Side-chain replacements in a minibinder against dihydrofolate reductase

The target was dihydrofolate reductase from Mycoplasmatota.

Target sequence: MINLIWAWDINRLIGSNQDLPWYYPEDLKYFKAVTLNKTVLMGRKTLDSILKRNKKPLPSRKNVVLSHQENVHDDVETIHDLKKYLLTHPNEDIFVIGGKSIFEQSIQYADKLYITEILKSYQGDIYLNDIDLSAFTLVSKTCQDDLCFCIYERKTTR

Starting binder sequence: SSELFADIDDMELFGAVAFIERGALEELKKTGKKVKDLSKEEVVELMIKAIENGDISDEKKEFLKNIVKERYESLIEDVLDYLREKEQ

Predicted complex (target, then binder):
């Protein structure tokens, strides 16, 4: 199953130059609960941000990075072809975790979207303005304080 | 050691460090000081001010202060690296 997971504010902001513009530990706990024991697939900048702060890849998950470079990290699988990986691993639950370019390239293959809506506006420079959700149906929305945890499923033709 | 007791959620650590880094930058801007002129004690002061001035609950402030205590040396270096990057 191919899943994308992100959080955005009311303007579709997702980040700022490897920064999180906000601090919502509730969303970070949700992210762990959803992705635990699964595959997490990311771009190099997202991996670098995780390594900088955590000093290691995300534990208890298979970490995969899309990069042109070889052997980026000993505990992370490096791949060079996103489409090939997604289509040749049908028995994995894959969560694409960012950044912008990887979300844009992978959404056409996604079965589900896990989107946290942050009900405030923040300052930043990385937006998902070009993401088209028309192929997906909202199937769950659970709100708590400033956050709504939304799940979308790809539409069936029935 | 803190490594043996890595009880903190990996994503909670990521979020906490990112918050402290951004907050420390905002506090540094108020002082007009350059990163090269900061002592370790001054970096810790910036981190604590960032937490105290944050628009977050007292429970979250206490959690973040505990992270500063548990990760003292490595967090100082992480914040310094972040501040140097933003100065350039």
């Amino acid at each position: 199953m191919i899943n994308l997971i992100w959080a955005w504010d009311i303007n579709r902001l997702i980040g700022s130059n490897q920064d999180l513009p906000w601090y919502y530990p509730e969303d970070l706990k949700y992210f762990k609960a959803v992705t635990l024991n699964k595959t997490v697939l990311m771009g190099r900048k997202t991996l670098d941000s995780i390594l900088k702060r955590n000093k290691k890849p995300l534990p208890s998950r298979k970490n995969v990075v899309l990069s042109h470079q070889e052997n980026v990290h000993d505990d992370v699988e490096t791949i060079h072809d996103l489409k090939k990986y997604l289509l040749t691993h049908p028995n994995e639950d894959i969560f694409v975790i960012g950044g912008k370019s990887i979300f844009e390239q992978s959404i056409q293959y996604a079965d589900k979207l896990y989107i946290t809506e942050i009900l405030k506006s923040y300052q930043g420079d990385i937006y998902l303005n070009d993401i088209d959700l028309s192929a997906f149906t909202l199937v769950s929305k659970t709100c708590q304080d400033d956050l709504c945890f939304c799940i979308y499923e790809r539409k069936t033709t029935r | 050691s803190s490594e043996l007791f890595a009880d903190i959620d990996d994503m909670e650590l990521f979020g906490a460090v990112a918050f402290i880094e951004r907050g420390a930058l905002e506090e540094l801007k108020k002082t007009g000081k350059k990163v090269k002129d900061l002592s370790k004690e001054e970096v810790v002061e910036l981190m604590i001010k960032a937490i105290e001035n944050g628009d977050i609950s007292d429970e979250k402030k206490e959690f973040l202060k505990n992270i500063v205590k548990e990760r003292y040396e490595s967090l100082i270096e992480d914040v310094l690296d972040y501040l140097r990057e933003k100065e350039q």

Every structure and binding effect described here was computed, not measured.

Round 1 made the replacements F14G and Y82V, which together seemed neutral for predicted binding. In the binder's first helix, F14 had rested against target L20, S49, I50 and R53, whereas glycine only grazed R53. In the third helix, valine gave up the tyrosine's hydrogen bond and packing with target D19. Binder A16 newly met target Y23, but the contacts did not explain why so much loss was tolerated. The starting design remained the template, the best design so far and the basis for the next round.

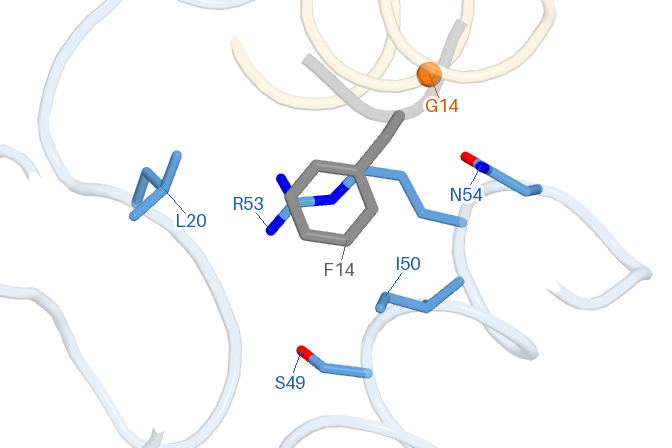
F14G beside target L20, S49, I50 and R53, with the old side chain gray, the new one orange and target residues blue. The close-ups each come from a single predicted structure, whose polar contacts are dashed; a bond that most other predictions lack is treated as absent in the text.

In round 2, D10L with K86D made for a worse predicted binder, and the template stayed. In the first helix, D10 had formed a salt bridge with target R61, a backbone hydrogen bond with N54 and a contact with P59. Leucine merely brushed target N54 and K56. In the third helix, K86D removed a salt bridge to target D19. Either lost charge pair could have mattered.

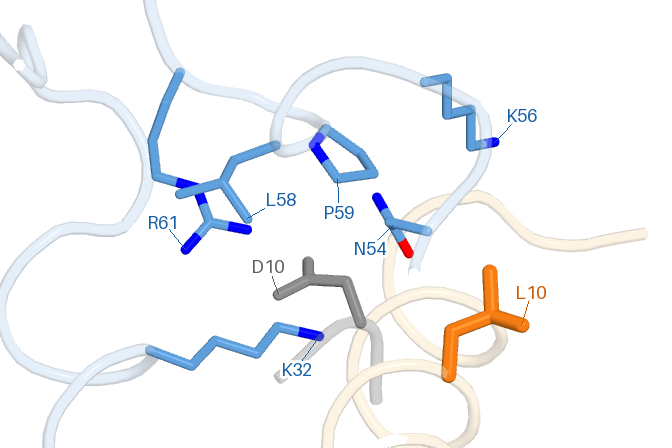
D10L near target N54, K56, P59 and R61.

With D10L and L64A in round 3, the binder was predicted to hold the target far more loosely, and the pair was dropped. L64, in the third helix, had lain against target Y23. Shortening it while removing the D10 charge may have weakened separate anchors, but the modelled complex was too uncertain to show new contacts.

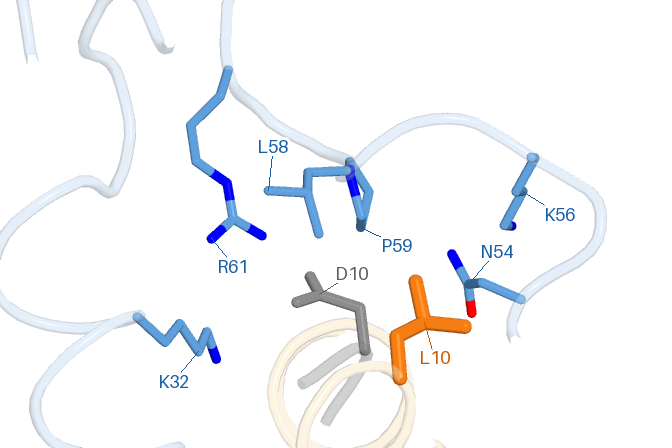
D10L with target K32, N54, P59 and R61.

Round 4 tried R22Q and D55Q, which by prediction likely had little effect on binding. In the first helix, arginine's contact with target P21 gave way to glutamine lying against D19 and hydrogen bonding to the L20 backbone, perhaps an even trade. The binder's loop residue D55 had only a marginal contact with target K120 to lose. The template was unchanged.

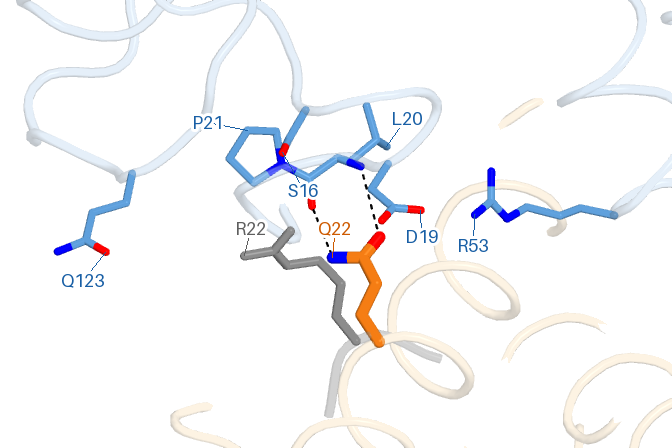
R22Q near target D19, L20 and P21.

The binding prediction for V17L with Y82D in round 5 was a loss. Leucine, in the first helix, still lay against target R53. Aspartate traded the tyrosine's contacts with target D19 for salt bridges to K52 and R53. However, binder A18 lost contact with target R53, and binder K86 came close to that like charge. These costs may have outweighed the new bridges, and neither replacement was kept.

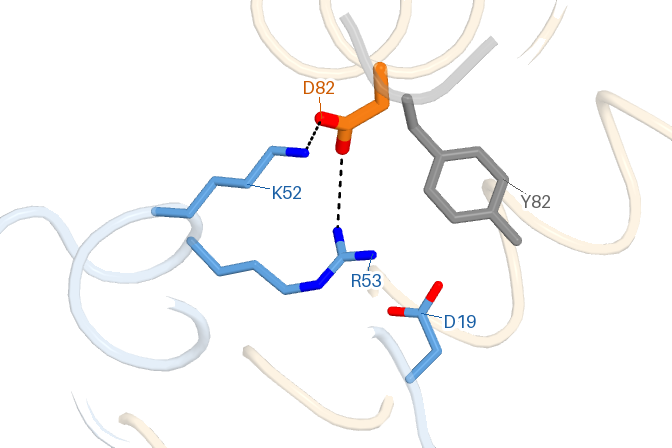
Y82D near target D19, K52 and R53.

Round 6 placed F14L in the binder, which weakened predicted binding and was set aside. Leucine touched target R53 and N54 but no longer reached L20, S49 or I50. Lost packing was a tempting explanation, yet glycine had been tolerated here alongside Y82V, so side-chain size alone could not account for both results.

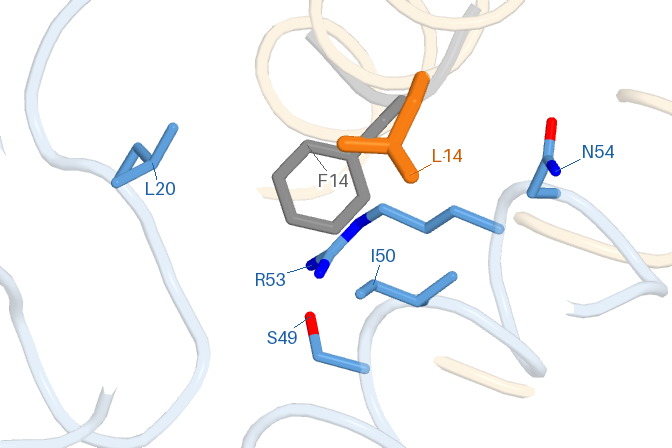
F14L among target L20, S49, I50, R53 and N54.

Round 7 introduced A18V, which seemed to help predicted binding. Alanine, in the first helix, had contacted only target R53, while valine also reached D19 and L20. Its additional methyl groups probably filled spare room and covered some of the leucine's nonpolar surface. The A18V design became the template.

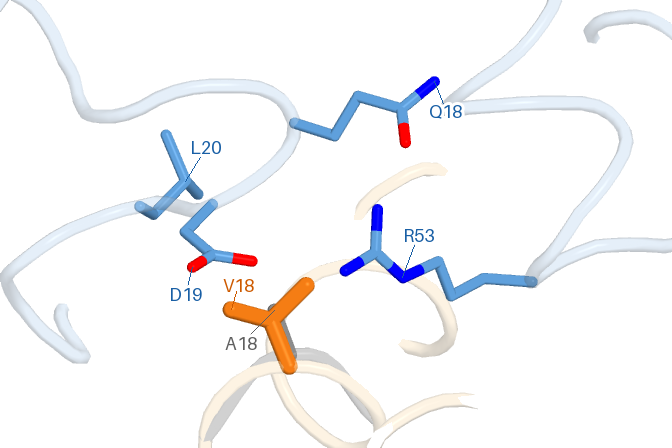
A18V beside target D19, L20 and R53.

In round 8, E12R with L13K made for a far worse predicted binder and was discarded. In the first helix, E12 had lain against target K29, and L13 had skimmed target R53 and N54. Positive side chains may have been repelled by that lysine and arginine, although the variant could not be placed reliably enough to check.

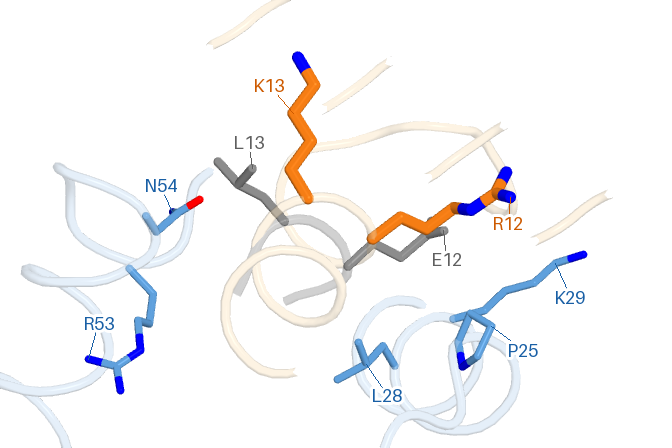
E12R and L13K near target K29, R53 and N54.

With K86I in round 9, the binder was expected to hold the target more loosely. Isoleucine could not replace the salt bridge to target D19, and binder Y82 also stopped packing against that aspartate. This single replacement suggested that the positive charge was useful, consistent with round 2. The template kept K86.

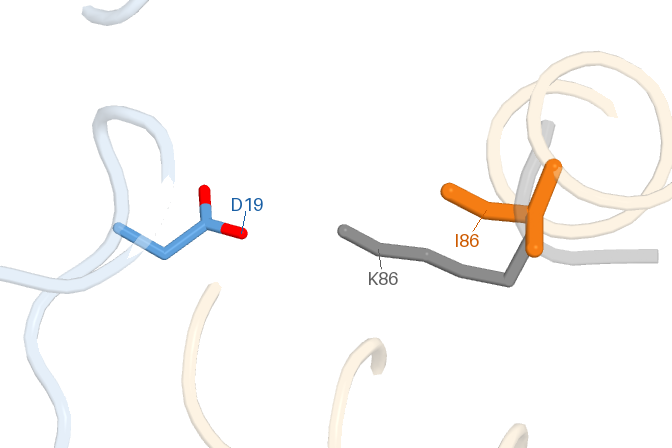
K86I beside target D19.

Round 10 tried K60D, which by prediction likely enhanced binding. In the third helix, lysine had contacted target Y23 and P25 and formed a salt bridge with E26. Aspartate kept only the Y23 contact, while binder D9 gained a backbone hydrogen bond to target N54. The local contacts did not explain the gain, though the binder may have settled differently. K60D joined A18V in the template.

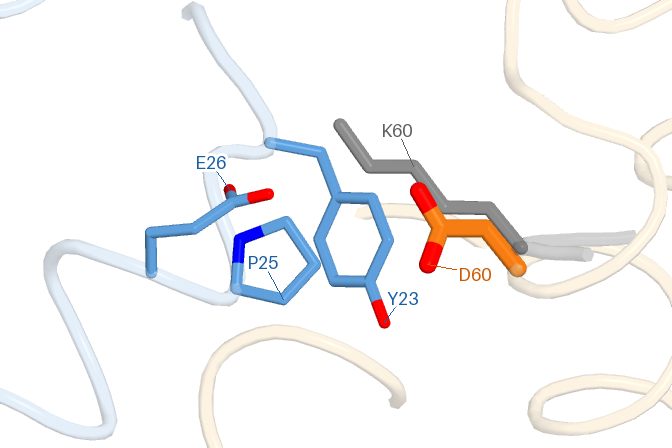
K60D near target Y23, P25 and E26.

The binding prediction for F19V with I56L in round 11 was a loss, so neither was retained. Valine in the first helix still met target Y23, and leucine in a binder loop touched it more fully than isoleucine had. Elsewhere, binder D9 exchanged its bonds to target N54 and K56 for contact with K32. That shift, or the loss of an aromatic partner for Y23, could have been responsible.

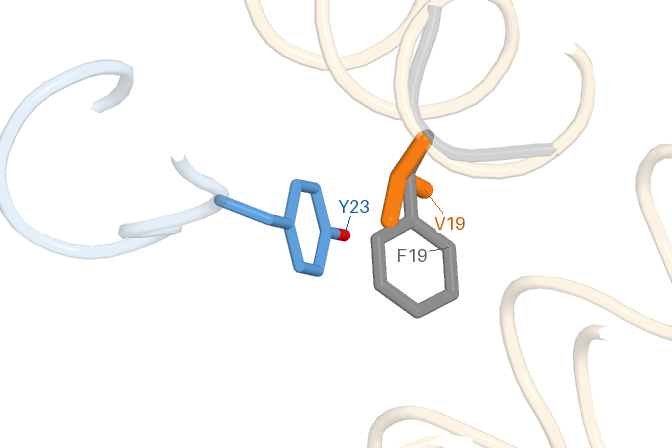
F19V beside target Y23.

Round 12 placed R22M and I56F in the binder, which weakened predicted binding. Methionine lay against target D19 and P21 but could not donate the hydrogen bond that arginine made to the L20 backbone in this template. Phenylalanine met target Y23 as binder D60 lost it, and binder D9 lost its hydrogen bond to target N54. Added nonpolar contact apparently did not repay these losses, and the template stayed.

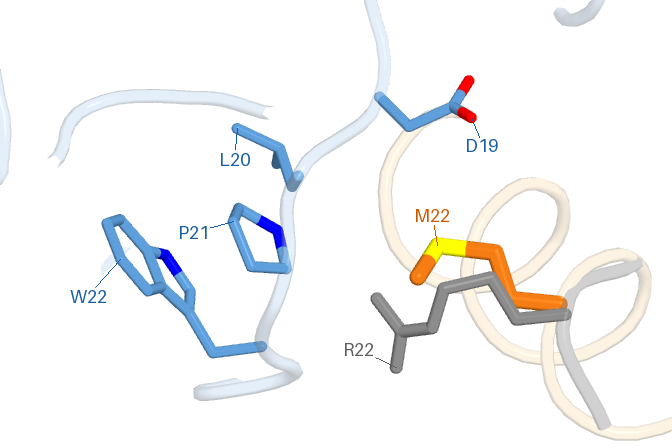
R22M near target D19, L20, P21 and W22.

Round 13 combined D60V and D78E, both in the third helix, and they seemed to hurt predicted binding. Valine preserved the contact with target Y23. Glutamate kept the salt bridge to target K55 and added one to K52, but binder E85 lost its own bridge to K52, and binder R22 slipped off target P21. The longer acid may simply have taken a neighbor's partner, though the lost charge at position 60 could also have mattered. Neither was kept.

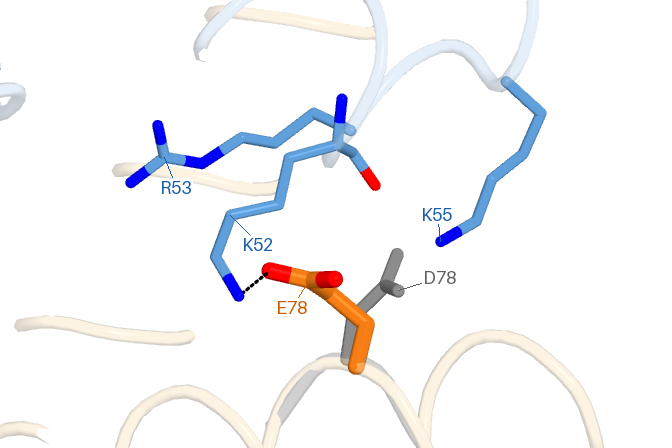
D78E near target K52, R53 and K55.

In round 14, R22Y with Y82R made for a far worse predicted binder and was dropped. Tyrosine contacted target D19 and P21 without the hydrogen bond to the L20 backbone. Binder Y82 had been only lightly engaged in this template. Arginine there bonded to target D19 and the N17 backbone but sat near the positive R53. Binder D9 also lost its bonds to target N54 and K56. Repulsion and lost polar contacts were both plausible causes.

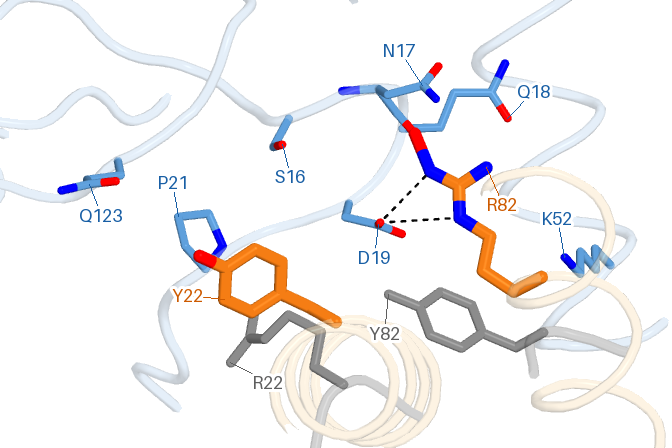
R22Y and Y82R among target N17, D19, P21 and K52.

With V17I and D78N in round 15, the binder was predicted to hold the target more tightly. Isoleucine maintained the contact with target R53 using a slightly larger side chain. Asparagine replaced the salt bridge to target K55 with hydrogen bonds to K55 and the K52 backbone, while binder E85 lost its bridge to K52. An amide can both donate and accept hydrogen bonds, which may have suited this site, but neither replacement was tested alone. Both entered the template.

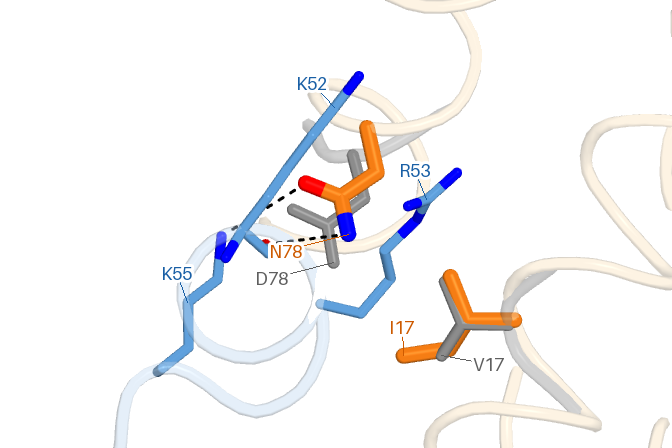
D78N and V17I beside target K52, R53 and K55.

Round 16 tried S2N and D37E, which by prediction likely left binding about the same. Both sat in binder loops and made no lasting target contact before or after. Binder D60 lost contact with target Y23 at no evident cost. The template was unchanged.

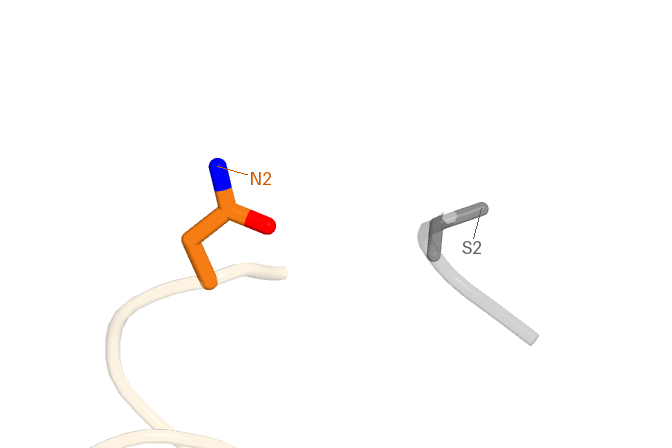
S2N with the old binder laid onto the new pose and no target residue close enough to draw.

The binding prediction for E12T in round 17 was a large loss. Glutamate had lain against target K29, whereas threonine only skimmed Y23, P25, L28 and K29. Binder D10 lost contact with target K32, and binder L13 and F14 lost contacts with target N54. New bonds from binder R22 to target Q123 and binder D55 to target K120 did not compensate. The short, branched side chain, less suited to helices, may have unsettled this stretch, and E12 was retained.

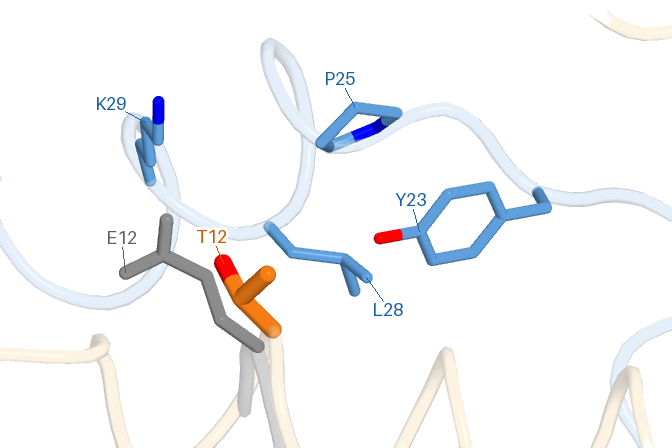
E12T near target Y23, P25, L28 and K29.

The best design overall was the template from round 15, carrying V17I, A18V, K60D and D78N. It was predicted to bind far better than the start, and its interface was modelled with confidence.

Final binder sequence: SSELFADIDDMELFGAIVFIERGALEELKKTGKKVKDLSKEEVVELMIKAIENGDISDEDKEFLKNIVKERYESLIENVLDYLREKEQ

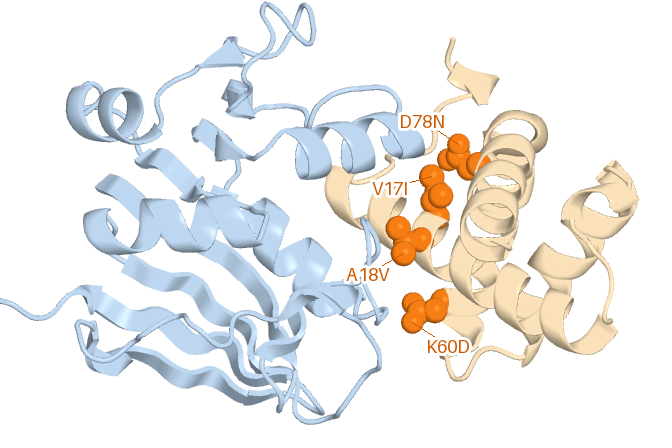
The whole final complex, with the target pale blue, the binder pale orange and side chains that differ from the start as orange spheres.

The predictions favored a largely nonpolar contact face on the binder's first helix. Binder M11 lay against target L28, F31 and L58, while binder F14, I17 and V18 gathered around target R53, with F14 and V18 also reaching L20. Valine outperformed alanine at position 18. Phenylalanine outperformed leucine at 14, although the glycine result left the need for a ring uncertain. Binder F19 and L64 gave target Y23 hydrophobic partners, and nearby position 60 did better with aspartate than lysine.

Around that face, the predictions favored matched polar groups: acids at binder positions 10 and 12 facing target R61 and K29, a hydrogen bond donor at 22 for the target's L20 backbone, and lysine at 86 for target D19. Asparagine at 78 was favored together with isoleucine at 17. The changes to avoid were threonine at 12, isoleucine at 86 and, on the less direct evidence of paired replacements, leucine at 10, methionine or tyrosine at 22, charged residues at 82, and new positive charges near target K29 and R53.